The starting design was a 70-residue helical minibinder that lay against a mostly helical surface of its target, septicolysin.

Target sequence: MLLAEALAERAQAQERLNSLSDRLAATVRIQEGDEPDENPTDLLRELEGVTKRIDELVIAINATNTATAFDDEITLMEALALRDGLLRKRRIYQGLAERAGARHDRYSRSEIKFVATVPVPKLRERADDLARQYRELDTRIQQLNWNTELITK

Starting binder sequence: GPMTLKEIFEIDAPKAIKNILEGLEEKEEKYTKDNLKLLLSMVKYVKKKGVEISKEILDLVKEVEEAVNQ

This is the structural model for those sequences.
């Protein structure tokens, strides 16, 4: 199985786990005299199977990311961390640009006028640059995900 | 159950196409060509495994390939 396939299965399993958790919350306590919509024992059995599969995938994915070279300097695991860092920075700069450019705060609180302390175009330019760096790094990561076999025990 | 190779491709291929189109708009020629190579290798791999790709996706891949190679 490819690393890309394992990543997709983990994401699907996590969504299924979230759905099972919500359905269980609705069935483990009901009004006296009512019947549960679903059998909680069957839901719990399925939850145990889904969690076991997630654990297996997490172990295999982490082993594969650590063992796979991204380039001469770093592993795929390190590249993934750097990509996530770029996304975090982009979100910060985009949020700052939105706050510095917002007009509704000027009307909602008082007659006191507010001004941006940092040029909004510079914040947007930085956010755009981080987005370009993210796309470049993410494309190289995806190339590895589609060309790397998952390591299993 | 687990996602099929077809389902994974149907998620990832549109993302790759979007990235190519954004790269063309921003004149990021090297990045765009690398992303196109990834998209074409994904198509080749899926076809080699006997998975049928929708005509809509194949037509879009062809359009994107032509746009990058102008």
């Amino acid at each position: 199985m490819l690393l890309a396939e394992a990543l997709a299965e983990r994401a699907q399993a996590q969504e299924r786990l979230n759905s099972l958790s919500d359905r269980l919350a609705a069935t483990v306590r009901i009004q006296e005299g009512d019947e549960p919509d679903e059998n909680p024992t069957d839901l719990l059995r399925e939850l145990e199977g889904v969690t076991k599969r997630i654990d297996e995938l997490v172990i295999a994915i982490n082993a594969t990311n650590t063992a796979t070279a991204f380039d001469d300097e770093i592993t795929l695991m390190e590249a993934l961390a750097l990509r996530d860092g770029l996304l975090r920075k982009r979100r910060i700069y985009q949020g700052l640009a939105e706050r510095a450019g917002a007009r509704h705060d000027r009307y909602s609180r008082s007659e006191i006028k507010f001004v941006a302390t940092v040029p909004v175009p510079k914040l947007r330019e930085r956010a755009d640059d981080l987005a370009r760096q993210y796309r470049e790094l993410d494309t190289r990561i995806q190339q590895l995900n589609w060309n790397t076999e998952l390591i299993t025990k | 159950g687990p996602m099929t190779l077809k389902e994974i491709f149907e998620i990832d291929a549109p993302k790759a196409i979007k990235n190519i189109l954004e790269g063309l708009e921003e004149k990021e020629e090297k990045y765009t060509k690398d992303n196109l190579k990834l998209l074409l290798s994904m198509v080749k791999y899926v076809k080699k495994k006997g998975v049928e790709i929708s005509k809509e996706i194949l037509d879009l891949v062809k359009e994107v390939e032509e746009a990058v190679n102008q």

The binder's first two helices gathered around the target's W146, touching it with L5, I8, D12, L38 and M42. On one side, the binder's N-terminal backbone hydrogen-bonded to the target's Q12. On the other, binder Y31 rested against target R135, E136 and T139, binder N35 hydrogen-bonded to T139, and binder E26 and E28 formed salt bridges with R135.

All structures and outcomes described here are model predictions, untested by experiment. Each mutant was made from the best design so far, called the reference, and compared with it.

## Mutant 1: L5H and I57F

With L5H and I57F, the predicted bond with the target was stronger than in the starting design. In helix 1, histidine traded leucine's contact with target W146 for a hydrogen bond to target E5. Position 57, in helix 3, had no lasting target contact before or after. Elsewhere, binder Y45 reached target E5, while binder E28 left target R132 and R135 for the like-charged E136. This comparison could not separate the two substitutions, and both were carried forward.

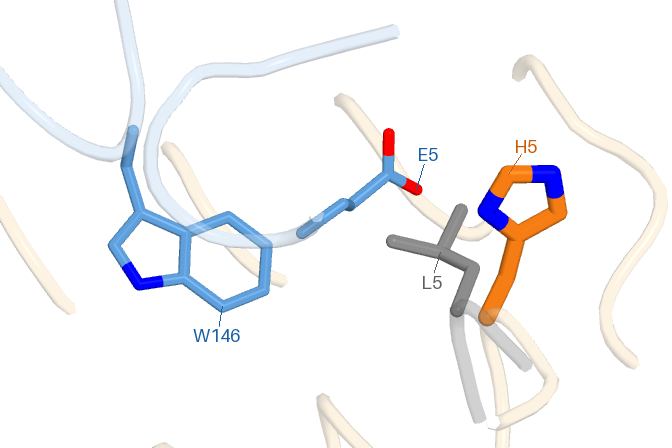
L5H beside target E5 and W146, with the old side chain in gray, the new one in orange and target residues in blue. These views use one predicted model apiece and draw its polar contacts as dashes; the text follows the consensus of the predictions, so the two can differ.

## Mutant 2: I8Y

I8Y was predicted to be strongly affinity-reducing. In helix 1, isoleucine had fitted against the target's E5, A8 and W146, whereas tyrosine kept E5 and A8 but lost the tryptophan. A long, flat ring probably suited this space less well than a compact, branched side chain. I8 stayed.

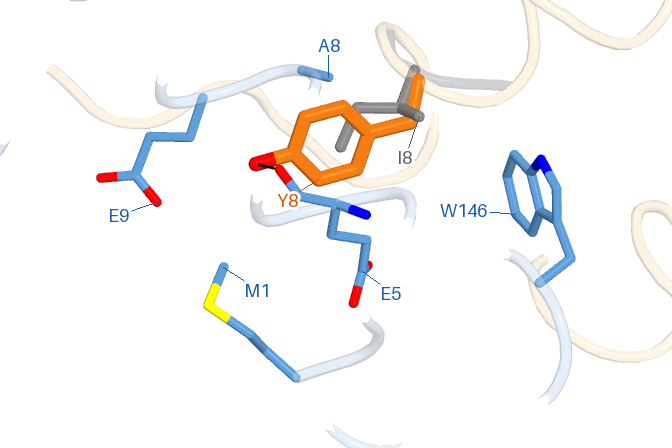
I8Y among target residues including E5, A8 and W146.

## Mutant 3: E28Q and M42A

The E28Q, M42A mutant was predicted to bind the target far worse. Glutamine removed a negative loop charge near target E136, which would ordinarily ease repulsion, while alanine removed most of a helix 2 side chain that had touched target W146. The mutant could not be placed reliably on the target. Lost packing is a plausible cause, but neither substitution was tried alone.

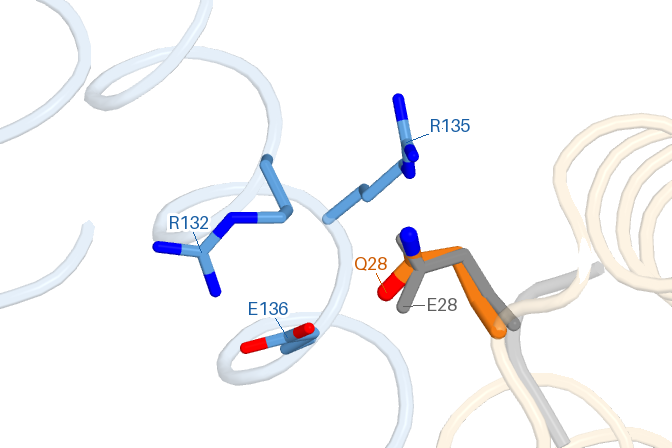
E28Q with target R132, R135 and E136.

## Mutant 4: H5L and M42F

With H5L and M42F, the modelled association was much weaker than in the reference. Leucine could not supply histidine's hydrogen bond to target E5, and phenylalanine put a rigid ring where flexible methionine had met target W146. No dependable binding arrangement emerged, so the new contacts were unknown, and the pair was dropped.

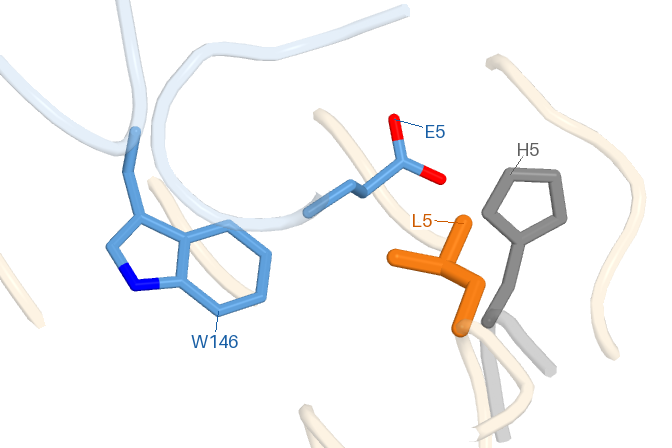
H5L next to target E5 and W146.

## Mutant 5: E28G and Y31F

The prediction for E28G with Y31F was a large loss of affinity. Glycine removed the charge near target E136 and may have loosened the binder's loop. Phenylalanine kept the helix 2 ring that had lain against target R135 and E136, but lacked its hydroxyl. With the mutant's placement uncertain, either change could have been responsible.

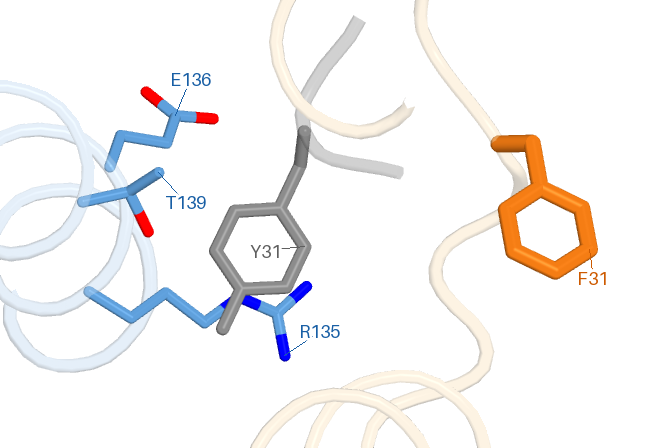
Y31F near target R135, E136 and T139, with the mutant laid onto the reference's pose.

## Mutant 6: H5Y and E28W

The H5Y, E28W mutant was expected to bind much less well. Larger aromatic side chains replaced both the histidine bonded to target E5 and the loop glutamate near target E136. Their bulk may have been hard to accommodate, but the modelled complex was too uncertain to show where the trouble lay.

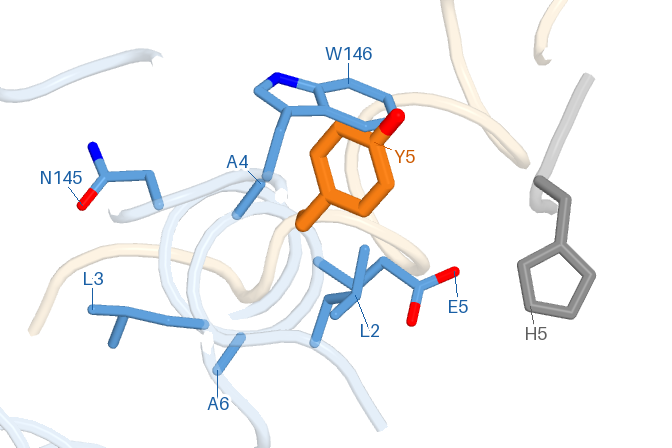
H5Y, overlaid on the reference's pose, among target residues including L2, E5, N145 and W146.

## Mutant 7: D12L and M42I

In the D12L, M42I mutant, computed binding was far weaker than in the reference. Both original residues had touched target W146, with D12 also hydrogen-bonding to it. Leucine's side chain cannot form that bond, and isoleucine is shorter and more branched than methionine. Together they may have spoiled the fit around the ring, although no trustworthy pose was available to confirm this.

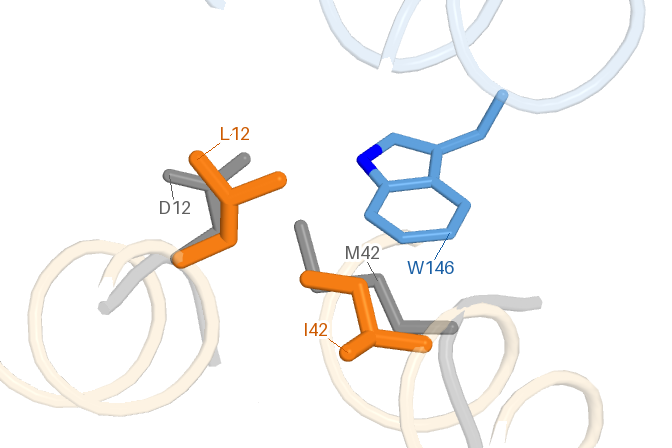
D12L and M42I around target W146.

## Mutant 8: H5L

On its own, H5L was predicted to be affinity-enhancing. The restored leucine gave up the hydrogen bond to target E5 and nestled against both E5 and W146, while binder M3 lost its packing against target A8 and Q12. Nonpolar contact with the tryptophan was apparently worth more than the polar bond.

This mutant became the reference, differing from the start only by I57F. It therefore pointed to I57F as the source of the gain in mutant 1, and to M42F as the likely liability in mutant 4.

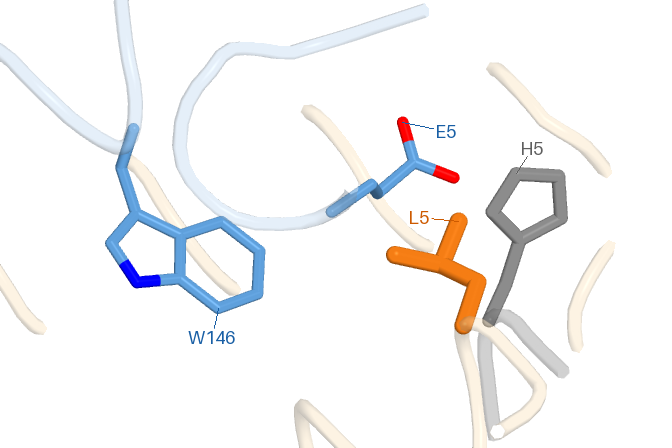
The single substitution H5L with target E5 and W146.

## Mutant 9: K30E and N35D

The K30E, N35D mutant bound far worse in the prediction. Position 30, in helix 2, made no persistent target contact with either charge. D35 kept asparagine's hydrogen bond to target T139 but no longer fitted closely against it, and binder M3 regained its packing with target A8 and Q12. Both substitutions made the helix more negative, which may be unfavorable opposite target E136.

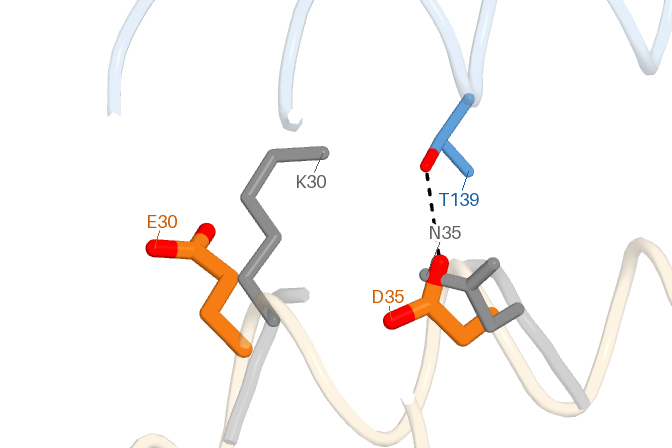
N35D and K30E, shown with target T139.

## Mutant 10: E28D and Y31N

With E28D and Y31N, the predicted hold on the target was much weaker than the reference's. The shorter D28 still left a negative charge near target E136. N31 touched E136 and gained a hydrogen bond to target T139, but lost tyrosine's contact with target R135. Binder P2 also parted from target E9. A small amide may be a poor replacement for a broad ring, though E28D could have contributed.

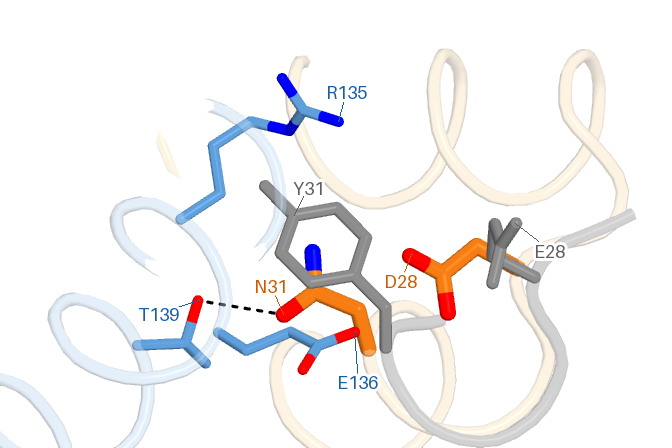
Y31N and E28D beside target R135, E136 and T139.

## Mutant 11: Y31F and N35D

Together, Y31F and N35D were computed to be sharply affinity-reducing. The pair removed the hydroxyl from the ring facing target R135 and E136 and put a charge on the partner of target T139. The binder had no convincing position on the target, so contacts could not apportion the loss.

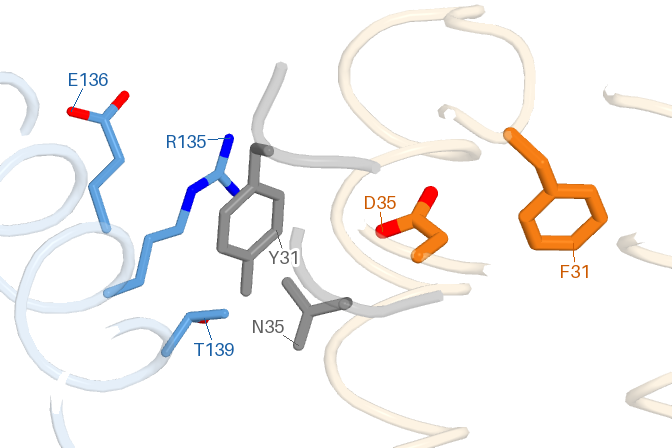
Y31F and N35D, superimposed on the reference's pose, with target R135, E136 and T139.

## Mutant 12: A16V

The A16V mutant was predicted to bind about as well as the reference. Neither alanine nor valine at this helix 1 position consistently reached the target. Nearby, binder D12 lost both its hydrogen bond and its packing with target W146, suggesting that these were not essential in this setting. A16 was retained.

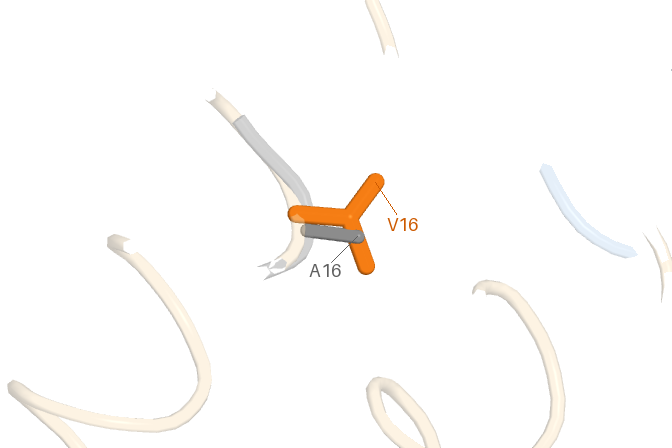
A16V, with no target residue close enough to be drawn.

## Mutant 13: G23A and N35D

In the G23A, N35D mutant, the modelled interaction was far weaker than in the reference. A23, in helix 1, touched target R135, which glycine had not, and binder K37 gained contact with target Q143. D35, however, only grazed target T139, where asparagine had been hydrogen-bonded. The added contacts apparently did not make up for what the pair disturbed.

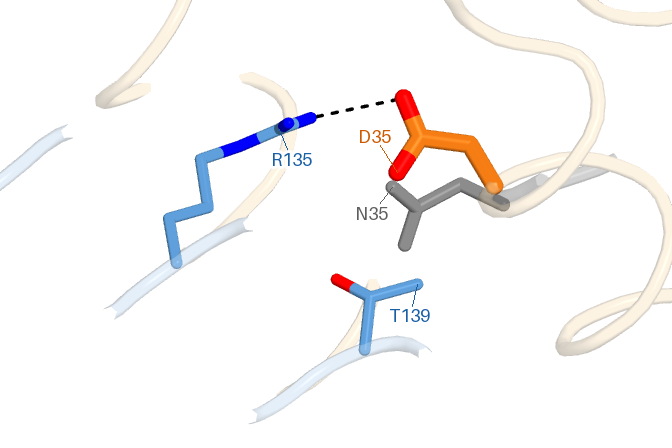
N35D with target R135 and T139.

## Mutant 14: N35D

N35D alone was predicted to reduce affinity severely. Asparagine's hydrogen bond and close fit with target T139 gave way to a complex with no well-defined arrangement. Aspartate is nearly the same size, but it is charged and lacks the amide's hydrogen-bond donor, so this site probably needs a neutral polar group. This substitution could by itself account for the losses in mutants 9, 11 and 13.

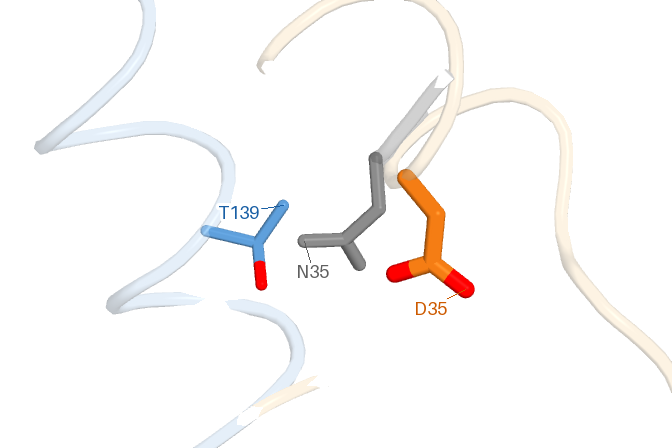
The single substitution N35D beside target T139.

## Mutant 15: G23A

The G23A mutant was expected to bind the target worse. This time alanine, like glycine, made no sustained target contact, and binder E28 recovered its salt bridge with target R135. These contacts did not explain the decline. G23 was kept.

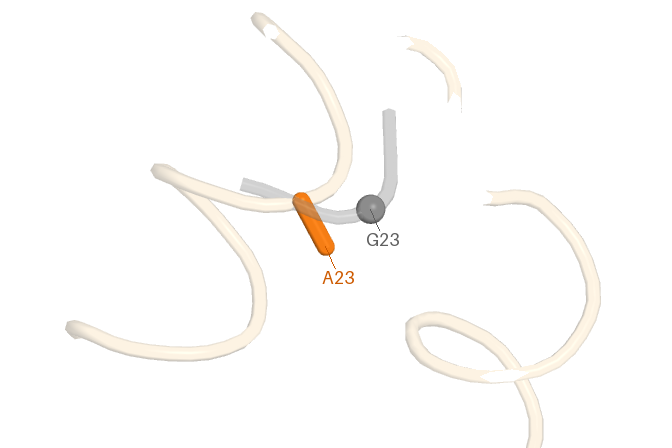
G23A, with no target residue near enough to appear.

## Mutant 16: D12W and Y31L

With D12W and Y31L, predicted binding was much weaker than in the reference. W12 lay against target Q142 and W146 without aspartate's hydrogen bond, and binder L5 lost contact with W146. L31 kept target R135 but lost E136, while binder E22 gained a salt bridge to R135. The bulky new tryptophan may have disturbed the packing around W146, though its effect could not be separated from that of losing Y31.

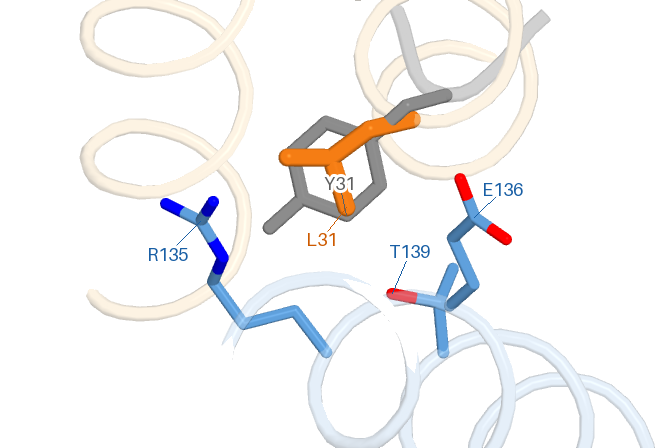
Y31L facing target R135, E136 and T139.

## Mutant 17: L24V

L24V was predicted to be affinity-neutral. This helix 1 position had no stable contact with the target as leucine or valine, and the rest of the interface was unchanged. The smaller nonpolar side chain seemed tolerated, but offered no clear advantage and was not kept.

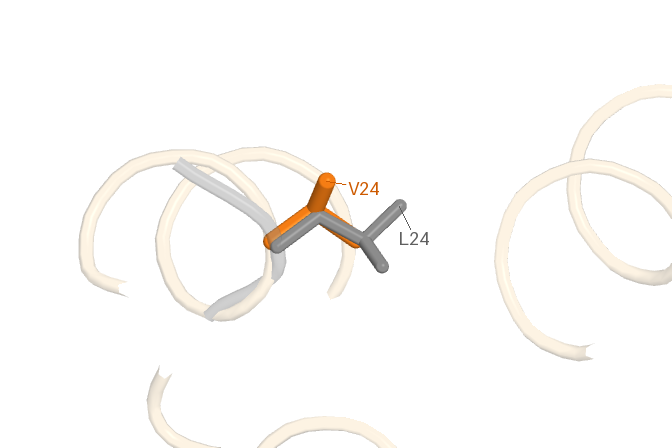
L24V, with no target residue within drawing distance.

## Mutant 18: L5E

The L5E mutant was predicted to bind worse. Leucine's packing against target E5 and W146 disappeared, and the binder's new glutamate sat close to the target's own E5. Lost nonpolar contact and repulsion between the two acids probably both contributed, so L5 remained.

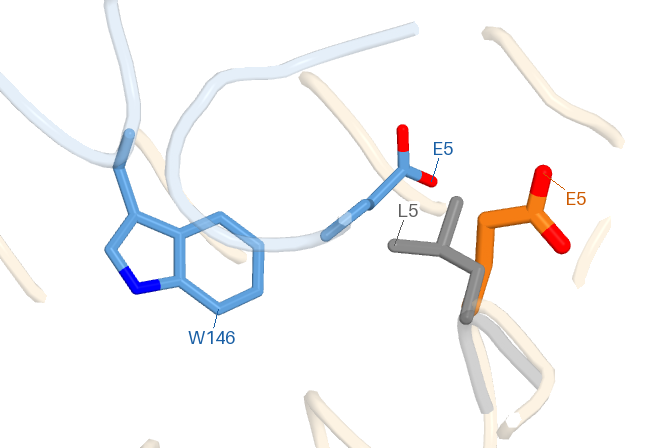
The binder's L5E substitution beside target E5 and W146.

## The final design and what the target favors

The best design overall was mutant 8.

Final binder sequence: GPMTLKEIFEIDAPKAIKNILEGLEEKEEKYTKDNLKLLLSMVKYVKKKGVEISKEFLDLVKEVEEAVNQ

It was predicted to bind far better than the starting design, with a confidently modelled interface. Because position 5 had returned to leucine, I57F was the only net substitution. F57 had no steady contact with the target, so its benefit was presumably indirect, perhaps through the way helix 3 supported the two binding helices.

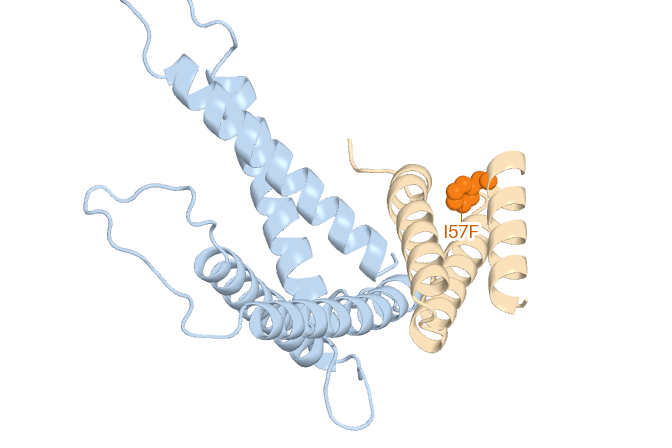
The final complex, with the target in pale blue, the binder in pale orange and the I57F side chain as orange spheres.

The predictions favor a binder that surrounds target W146 with nonpolar, non-aromatic side chains at L5, I8, L38 and M42. Single substitutions support this for L5 and I8, whereas M42 changed only in pairs and L38 was never varied. Binder D12 and Y45 also border the tryptophan, although D12's contacts were once lost at no evident cost. Hydrogen bonds from Y45 to target E5 and from the binder's backbone to target Q12 and Q143 complete this region.

At the other end, the predictions favor the neutral amide of binder N35 against target T139, with binder E26 paired to target R135. Tyrosine also appears preferable at binder position 31, though that evidence comes only from double mutants. Away from direct contact, they favor keeping F57 and G23. The changes they most clearly disfavor in the binder are aspartate at 35, tyrosine at 8, and histidine or glutamate at 5, probably along with phenylalanine at 42.